User: A cysteine sits in a loop of this site, among helices rich in alanine, serine and glutamine. It belongs to the target, an HTH psq-type domain-containing protein from Desulfocurvibacter africanus.

Target sequence: MSGLKERQAQAVWGVAMPDWVQALAREVDAGRSQASLARALGYCAATISQVLANKYPGNLARMEIRVRAVIMSSRVDCPELGEITGLECLDQQRRPFSSASGRAVRLWRACQACERNLQNKEGGA

Starting minibinder: MSPRDRRLFDALFRVDLMLDEMEERLEDAERAGSPDARRLRREYRRVASTHERQMSAFLEARA

A model of the two together, with the target as the first chain:
């Protein structure tokens, strides 16, 4: 059963509509407010509407990671932290280097080299 | 999408953006217990209901 937001997204994305965009649309159709979704994702509500309308000018790959982590309930196995949510992984990626302990250095180094780190995906070449 | 359909969708999309802003204000007011929350919810519902009808009609005409 397709809700209005999903149908709206399908009309503008067409065959190119990613599964994570569909998942986002389904959350809105299920009654979750776009303002609440935006806060959970770290964006504003207008960004949600822009993505669903295929008009978002920003980094869709970064948005995908956040939607998979927060909306699609994805979890990751961090080699240093164990099983964590995708959101916890994104937060760790943003932390600066710390030499407070050997553990802190190992964590930072592992995260900088990790295939899940957005800096490694965005800068690809 | 034809140029006419794109113009119609863009107009509806601007209402989506307006509803997003209204929803943020409404939810902030509800969290704060503001006396404005009831008024803001009425305004949101009015605009949202009209928009839902218009977007549905647009999508059906395009189907």

How does the binder sit there?

Advisor: Its first helix runs across the site, near the target's cysteine, C44, while its second lies against the target's L4, R7 and Q8. Every structure and outcome here is computed by a model, with no experiment behind it.

User: What happens with the binder swaps E24->D and R62->K together?

Advisor: E24 grazes the target's A35, and R62 hydrogen-bonds to the backbone of its A11. The pair is predicted to destabilize the complex. D24 still grazes A35, but K62 finds no steady partner, and the binder's F9 leaves the target's K55. The lost hydrogen bond may matter, though neither swap is isolated.

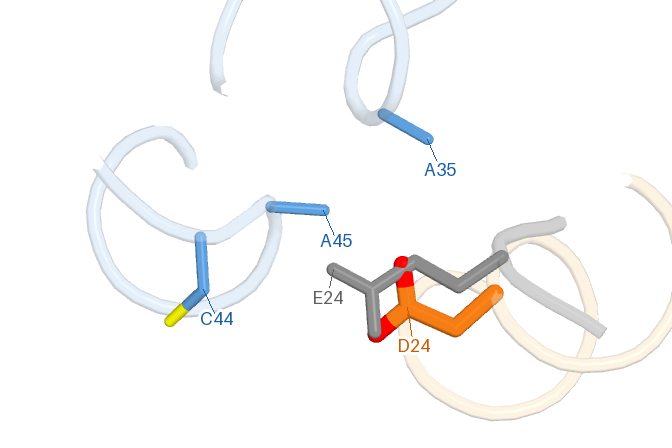
E24->D near the target's A35, C44 and A45, with the old side chain gray, the new one orange and target residues blue. In every panel, a dashed line is a polar contact in that particular model; the discussion ignores those that don't recur across predictions.

User: And D20->E with E23->V?

Advisor: D20 hydrogen-bonds to the target's Q34 and S49 and rests on A45. E23 lies against S33 and A35 and hydrogen-bonds to the backbone of Q34 and A35. This variant is predicted to destabilize the complex severely. No reliable pose emerges, so its contacts are unknown; disturbing neighboring polar anchors together may be too much.

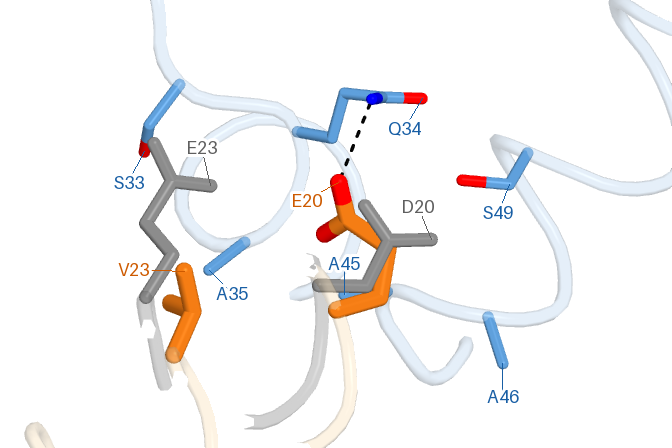
D20->E and E23->V, with the target's S33, Q34, A35, A45, A46 and S49.

User: What about F13->V?

Advisor: The F13 ring lies against the target's S49, Q50, A53 and K55. Valine is predicted to destabilize the complex greatly, and the model cannot place the binder with confidence. A small branched side chain probably cannot cover the surface that the ring spans.

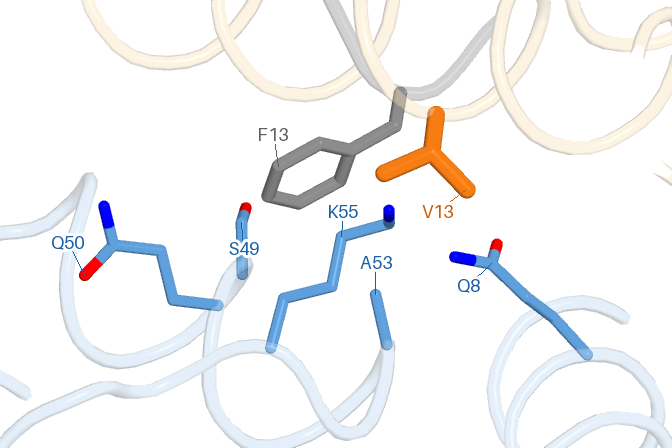
F13->V, with the target's Q8, S49, Q50, A53 and K55.

User: How do L8->E and S56->V fare?

Advisor: The binder's L8 has no steady target contact, and S56 only brushes the target's L4. Together the swaps are predicted to stabilize the complex, so this variant replaces the start as the incumbent, the design that later swaps build on and are compared with. V56 packs against L4, while E8 stays clear of the target. A nonpolar partner for that leucine is a plausible reason, but E8 could contribute indirectly.

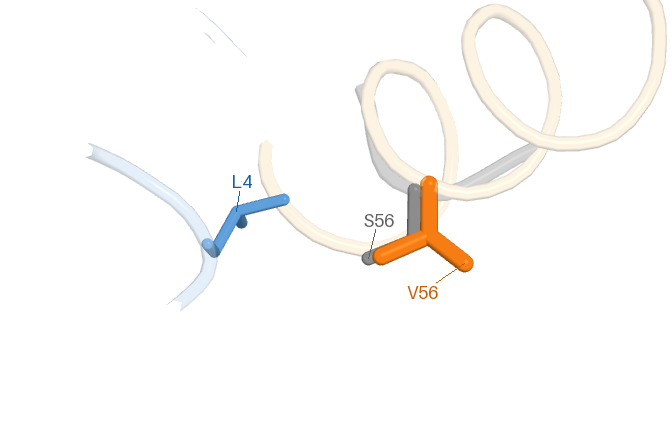
S56->V beside the target's L4.

User: What does L59->I do?

Advisor: L59 rests against the target's R7 and Q8. Its isomer is predicted to destabilize the complex. I59 touches the same residues, and the binder's E60 even gains a salt bridge to R7, so the contacts don't explain the result. Branching close to the backbone may suit this helix position less well.

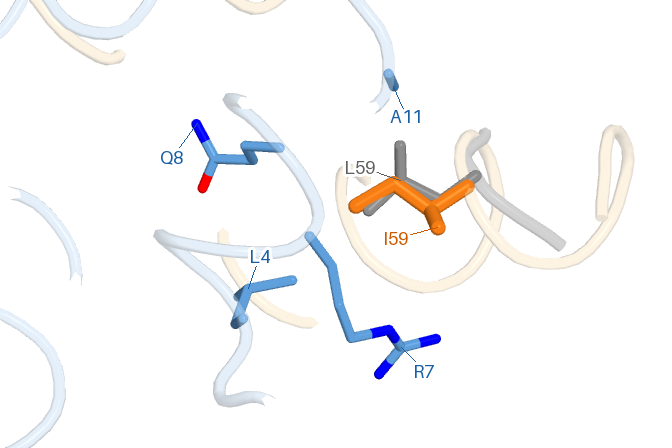
L59->I, with the target's L4, R7, Q8 and A11.

User: Suppose D20->M is paired with E23->V.

Advisor: In the incumbent, D20 bonds to the target's Q34 and S49 and rests on A45 and A46, while E23 holds the backbone of Q34 and A35. The pair is predicted to destabilize the complex strongly. M20 lies against Q34, A45 and A46 without hydrogen bonds, and V23 only skims A35. The binder's E27 loses its bond to S33, and D16 switches from Q8 to S49. Nonpolar contact apparently cannot replace this polar network, though the swaps' shares are unknown.

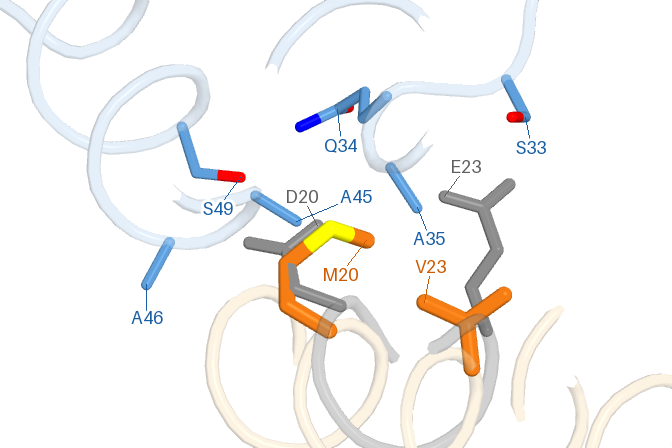
D20->M and E23->V, with the target's S33, Q34, A35, A45, A46 and S49.

User: And E24->I?

Advisor: In the incumbent, E24 sits against the target's A45 and hydrogen-bonds to its backbone. Isoleucine is predicted to destabilize the complex. It makes only glancing contact with A35 and A45, and its lack of a polar tip for that backbone bond is the likely cost.

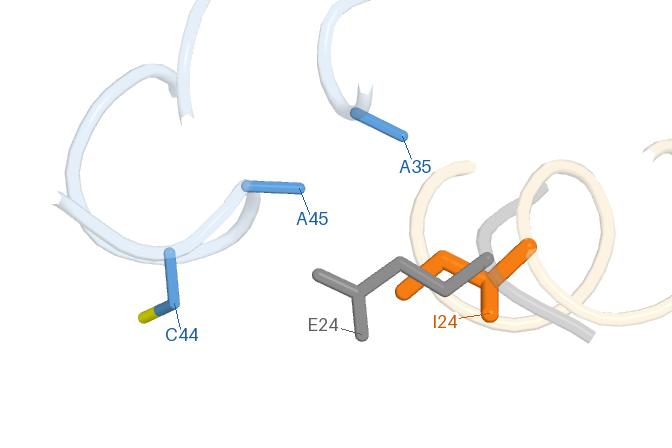
E24->I, with the target's A35, C44 and A45.

User: What comes of L59->Y?

Advisor: This replaces the leucine lying on the target's R7 and Q8, and it is predicted to destabilize the complex by a wide margin. Y59 keeps those neighbors. Elsewhere, the binder's F9 gains Q8 and loses K55, and E27 gains a hydrogen bond to S36. The ring may nudge the whole binder, but these changes hardly account for so large an effect.

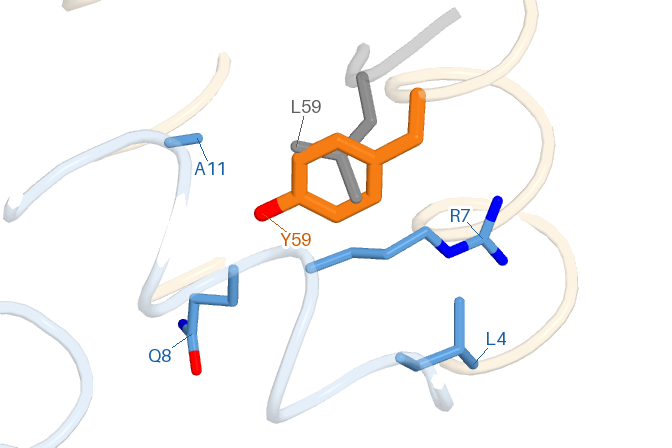
L59->Y, with the target's L4, R7, Q8 and A11.

User: How about E23->F alone?

Advisor: E23 lies on the target's S33 and A35 and bonds to the backbone of Q34 and A35. Phenylalanine is predicted to destabilize the complex sharply. F23 keeps the packing, but the backbone bonds vanish, as does the bond from the binder's E27 to S33. Q34 and A35 begin a helix, where exposed backbone NH groups welcome a carboxylate, so glutamate probably serves as a cap.

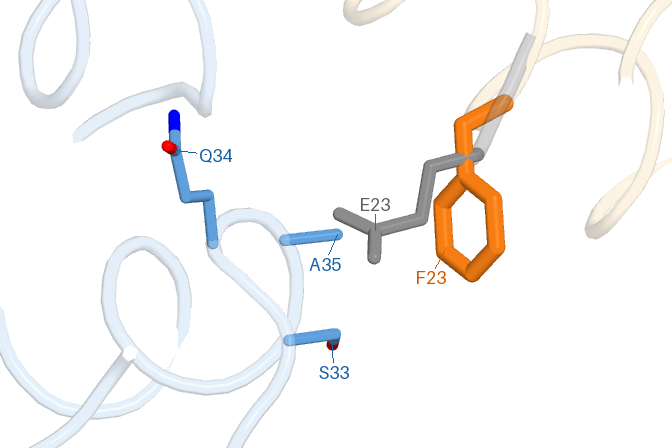
E23->F, with the target's S33, Q34 and A35.

User: What about R62->L?

Advisor: In the incumbent, R62 merely brushes the target's A11. The swap is predicted to stabilize the complex and is carried forward. L62 touches A11 just as lightly, so the contacts offer no explanation. Leucine may simply be more comfortable than a long cation beside that nonpolar residue.

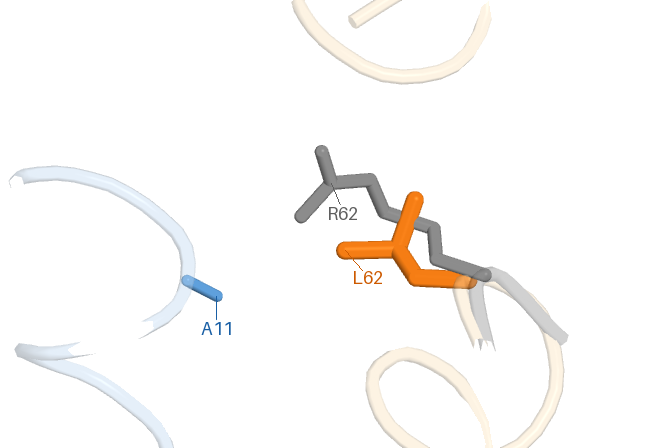
R62->L beside the target's A11.

User: And D16->E with E27->H?

Advisor: D16 forms a salt bridge with the target's K5 and a hydrogen bond to Q8; E27 bonds to S33 and forms a salt bridge with R39. The combination is predicted to destabilize the complex substantially. E16 keeps aspartate's partners, whereas H27 merely leans on R39. The binder's E23 and E24 lose their bonds to the target backbone, although E23 picks up S33. Losing E27's charge may unsettle this cluster, but E16 could share the blame.

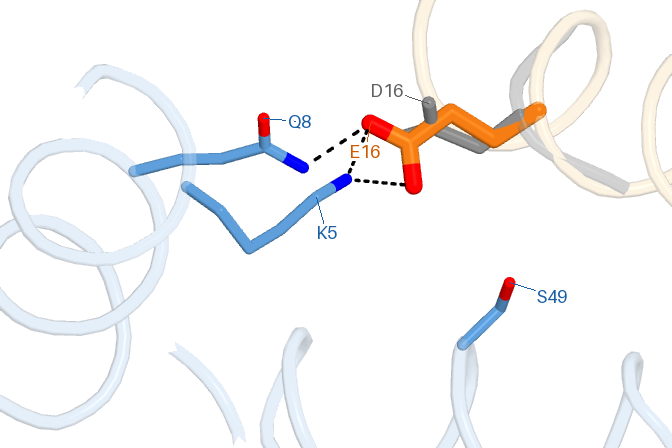
D16->E, with the target's K5, Q8 and S49.

User: What does D16->Q do by itself?

Advisor: It replaces the aspartate that links to the target's K5 and Q8. Glutamine is predicted to stabilize the complex, making this variant the incumbent. Q16 hydrogen-bonds to K5, giving up the salt bridge and the Q8 bond, while the binder's F9 gains packing with Q8 and E24 with A35. A neutral amide may be easier to tuck into the interface than a charge, letting the helix settle.

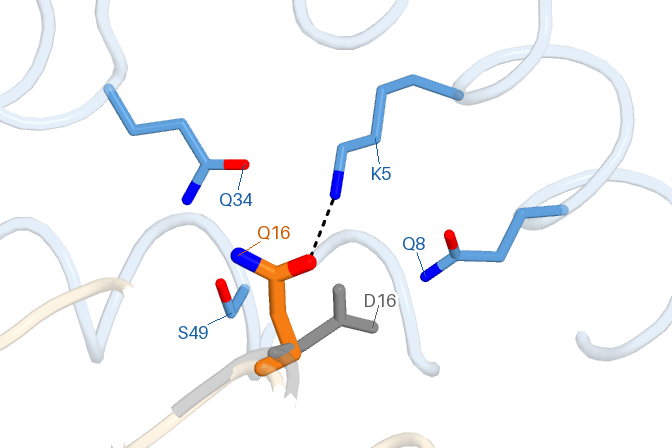
D16->Q, with the target's K5, Q8, Q34 and S49.

User: What if M1->L comes with Q16->E?

Advisor: The binder's M1 skims the target's A11 and V12, and Q16 bonds to K5. These swaps are predicted to destabilize the complex heavily. L1 skims the same residues. E16 restores the K5 salt bridge and Q8 bond, but F9 loses its packing with Q8. Both variants carrying E16 fare poorly, which suggests a charge is unwelcome here, though each includes another swap.

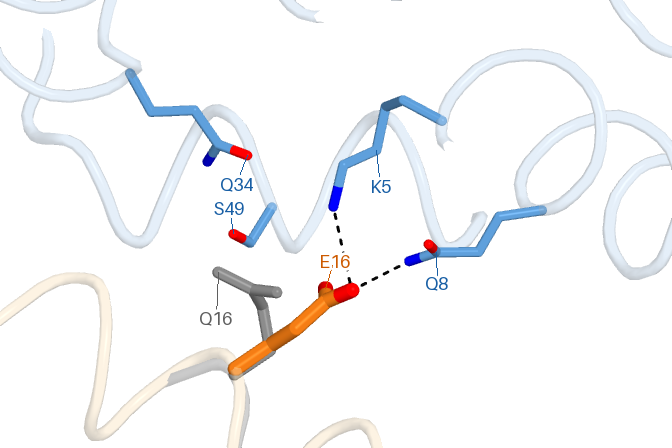
Q16->E, with the target's K5, Q8, Q34 and S49.

User: How does V56->W fare?

Advisor: V56 packs against the target's L4. Tryptophan is predicted to leave the complex about as stable as before, so valine stays. W56 reaches G3 and R7 as well as L4. This edge seems to have room for bulk without rewarding it.

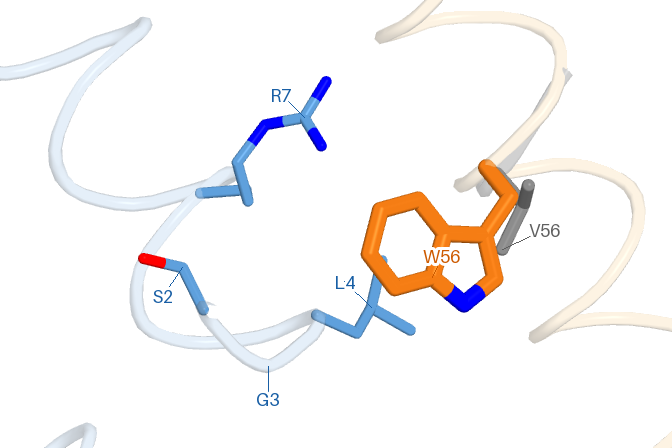
V56->W, with the target's S2, G3, L4 and R7.

User: And E23->R?

Advisor: E23 is the glutamate bonded to the backbone of the target's Q34 and A35. Reversing its charge is predicted to destabilize the complex drastically. R23 makes no lasting contact, and the binder's E24 lets go of A35 and A45. This fits the capping idea: arginine cannot accept bonds from backbone NH groups, and the start of a helix disfavors positive charge.

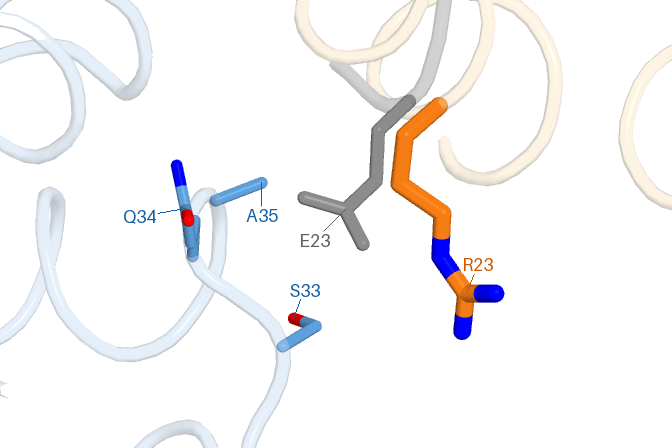
E23->R, with the target's S33, Q34 and A35.

User: What happens with D10->P?

Advisor: D10 forms a salt bridge with the target's K55. Proline is predicted to destabilize the complex greatly, and no trustworthy pose results. It removes the charge and probably distorts the helix carrying F9 and F13, so the salt bridge's own worth remains unclear.

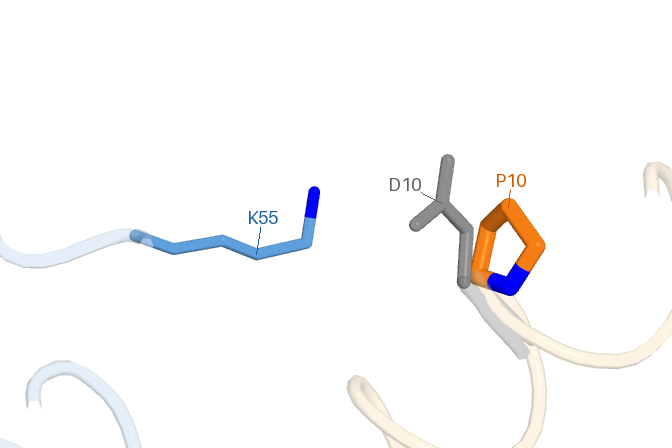
D10->P near the target's K55, with the variant laid onto the earlier design's pose.

User: What about D20->S?

Advisor: D20 bonds to the target's Q34 and S49 and rests on A45 and A46. Serine is predicted to destabilize the complex. S20 keeps those hydrogen bonds and A45 but loses A46. The binder's Q16 moves from K5 to Q8, while F9 loses Q8 and E24 loses A35. Aspartate's size and charge probably seat the helix in a way a hydroxyl cannot.

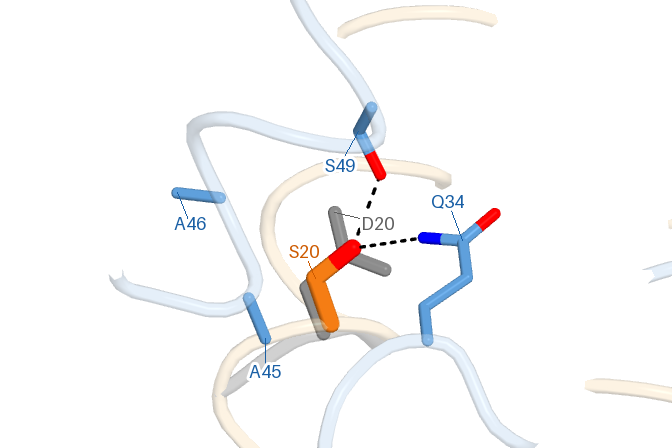
D20->S, with the target's Q34, A45, A46 and S49.

User: And L59->W?

Advisor: L59 still lies on the target's R7 and Q8. Tryptophan is predicted to destabilize the complex. W59 abandons R7 and packs against Q8, A11 and V12, while the binder's F9 loses Q8 and A53, and E24 gains C44. The ring may crowd F9. Since isoleucine and tyrosine also fall short, leucine's particular shape seems to matter.

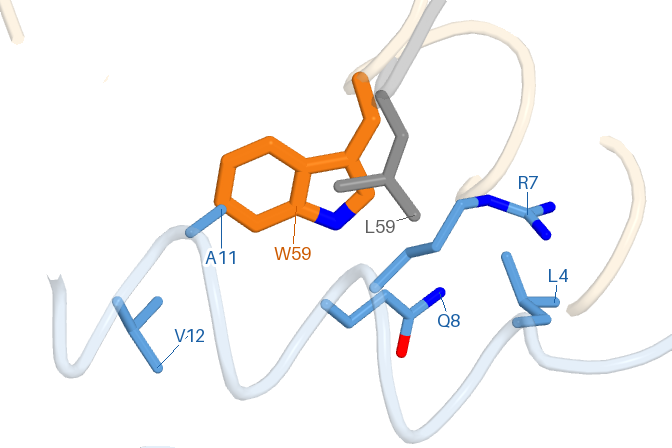
L59->W, with the target's L4, R7, Q8, A11 and V12.

User: Which design comes out on top?

Advisor: The incumbent, carrying L8->E, D16->Q, S56->V and R62->L. Its interface is modelled with confidence, and it is predicted to form a far more stable complex than the start.

Final sequence: MSPRDRREFDALFRVQLMLDEMEERLEDAERAGSPDARRLRREYRRVASTHERQMVAFLEALA

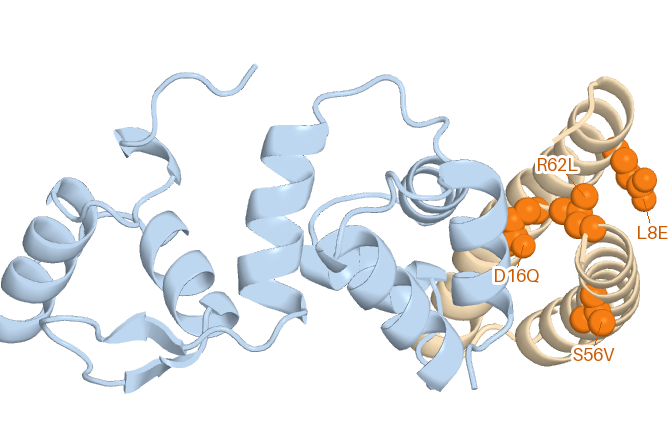
The final complex, with the target pale blue, the binder pale orange and side chains that differ from the start as orange spheres.

User: What does this target want from a binder?

Advisor: The predictions favor an acidic cluster on the binder's first helix: D20 for the target's Q34 and S49, E23 for the backbone of Q34 and A35, and E24 for the backbone of A45. E27, facing S33 and R39, probably belongs with them, though it is never changed alone. Further along, they favor the F13 ring across S49, Q50, A53 and K55, with F9 packing nearby, and a neutral glutamine at 16 facing K5.

On the second helix, the predictions favor leucine at 59 against R7 and Q8, and leucine over arginine at 62. A nonpolar residue at 56 appears to suit the target's L4, with no gain from extra bulk.

They argue against nonpolar or positive replacements in the acidic cluster, shrinking residues 13 or 20, proline at 10, and isoleucine or aromatic rings at 59. An added salt bridge or broader contact does not by itself improve predicted binding.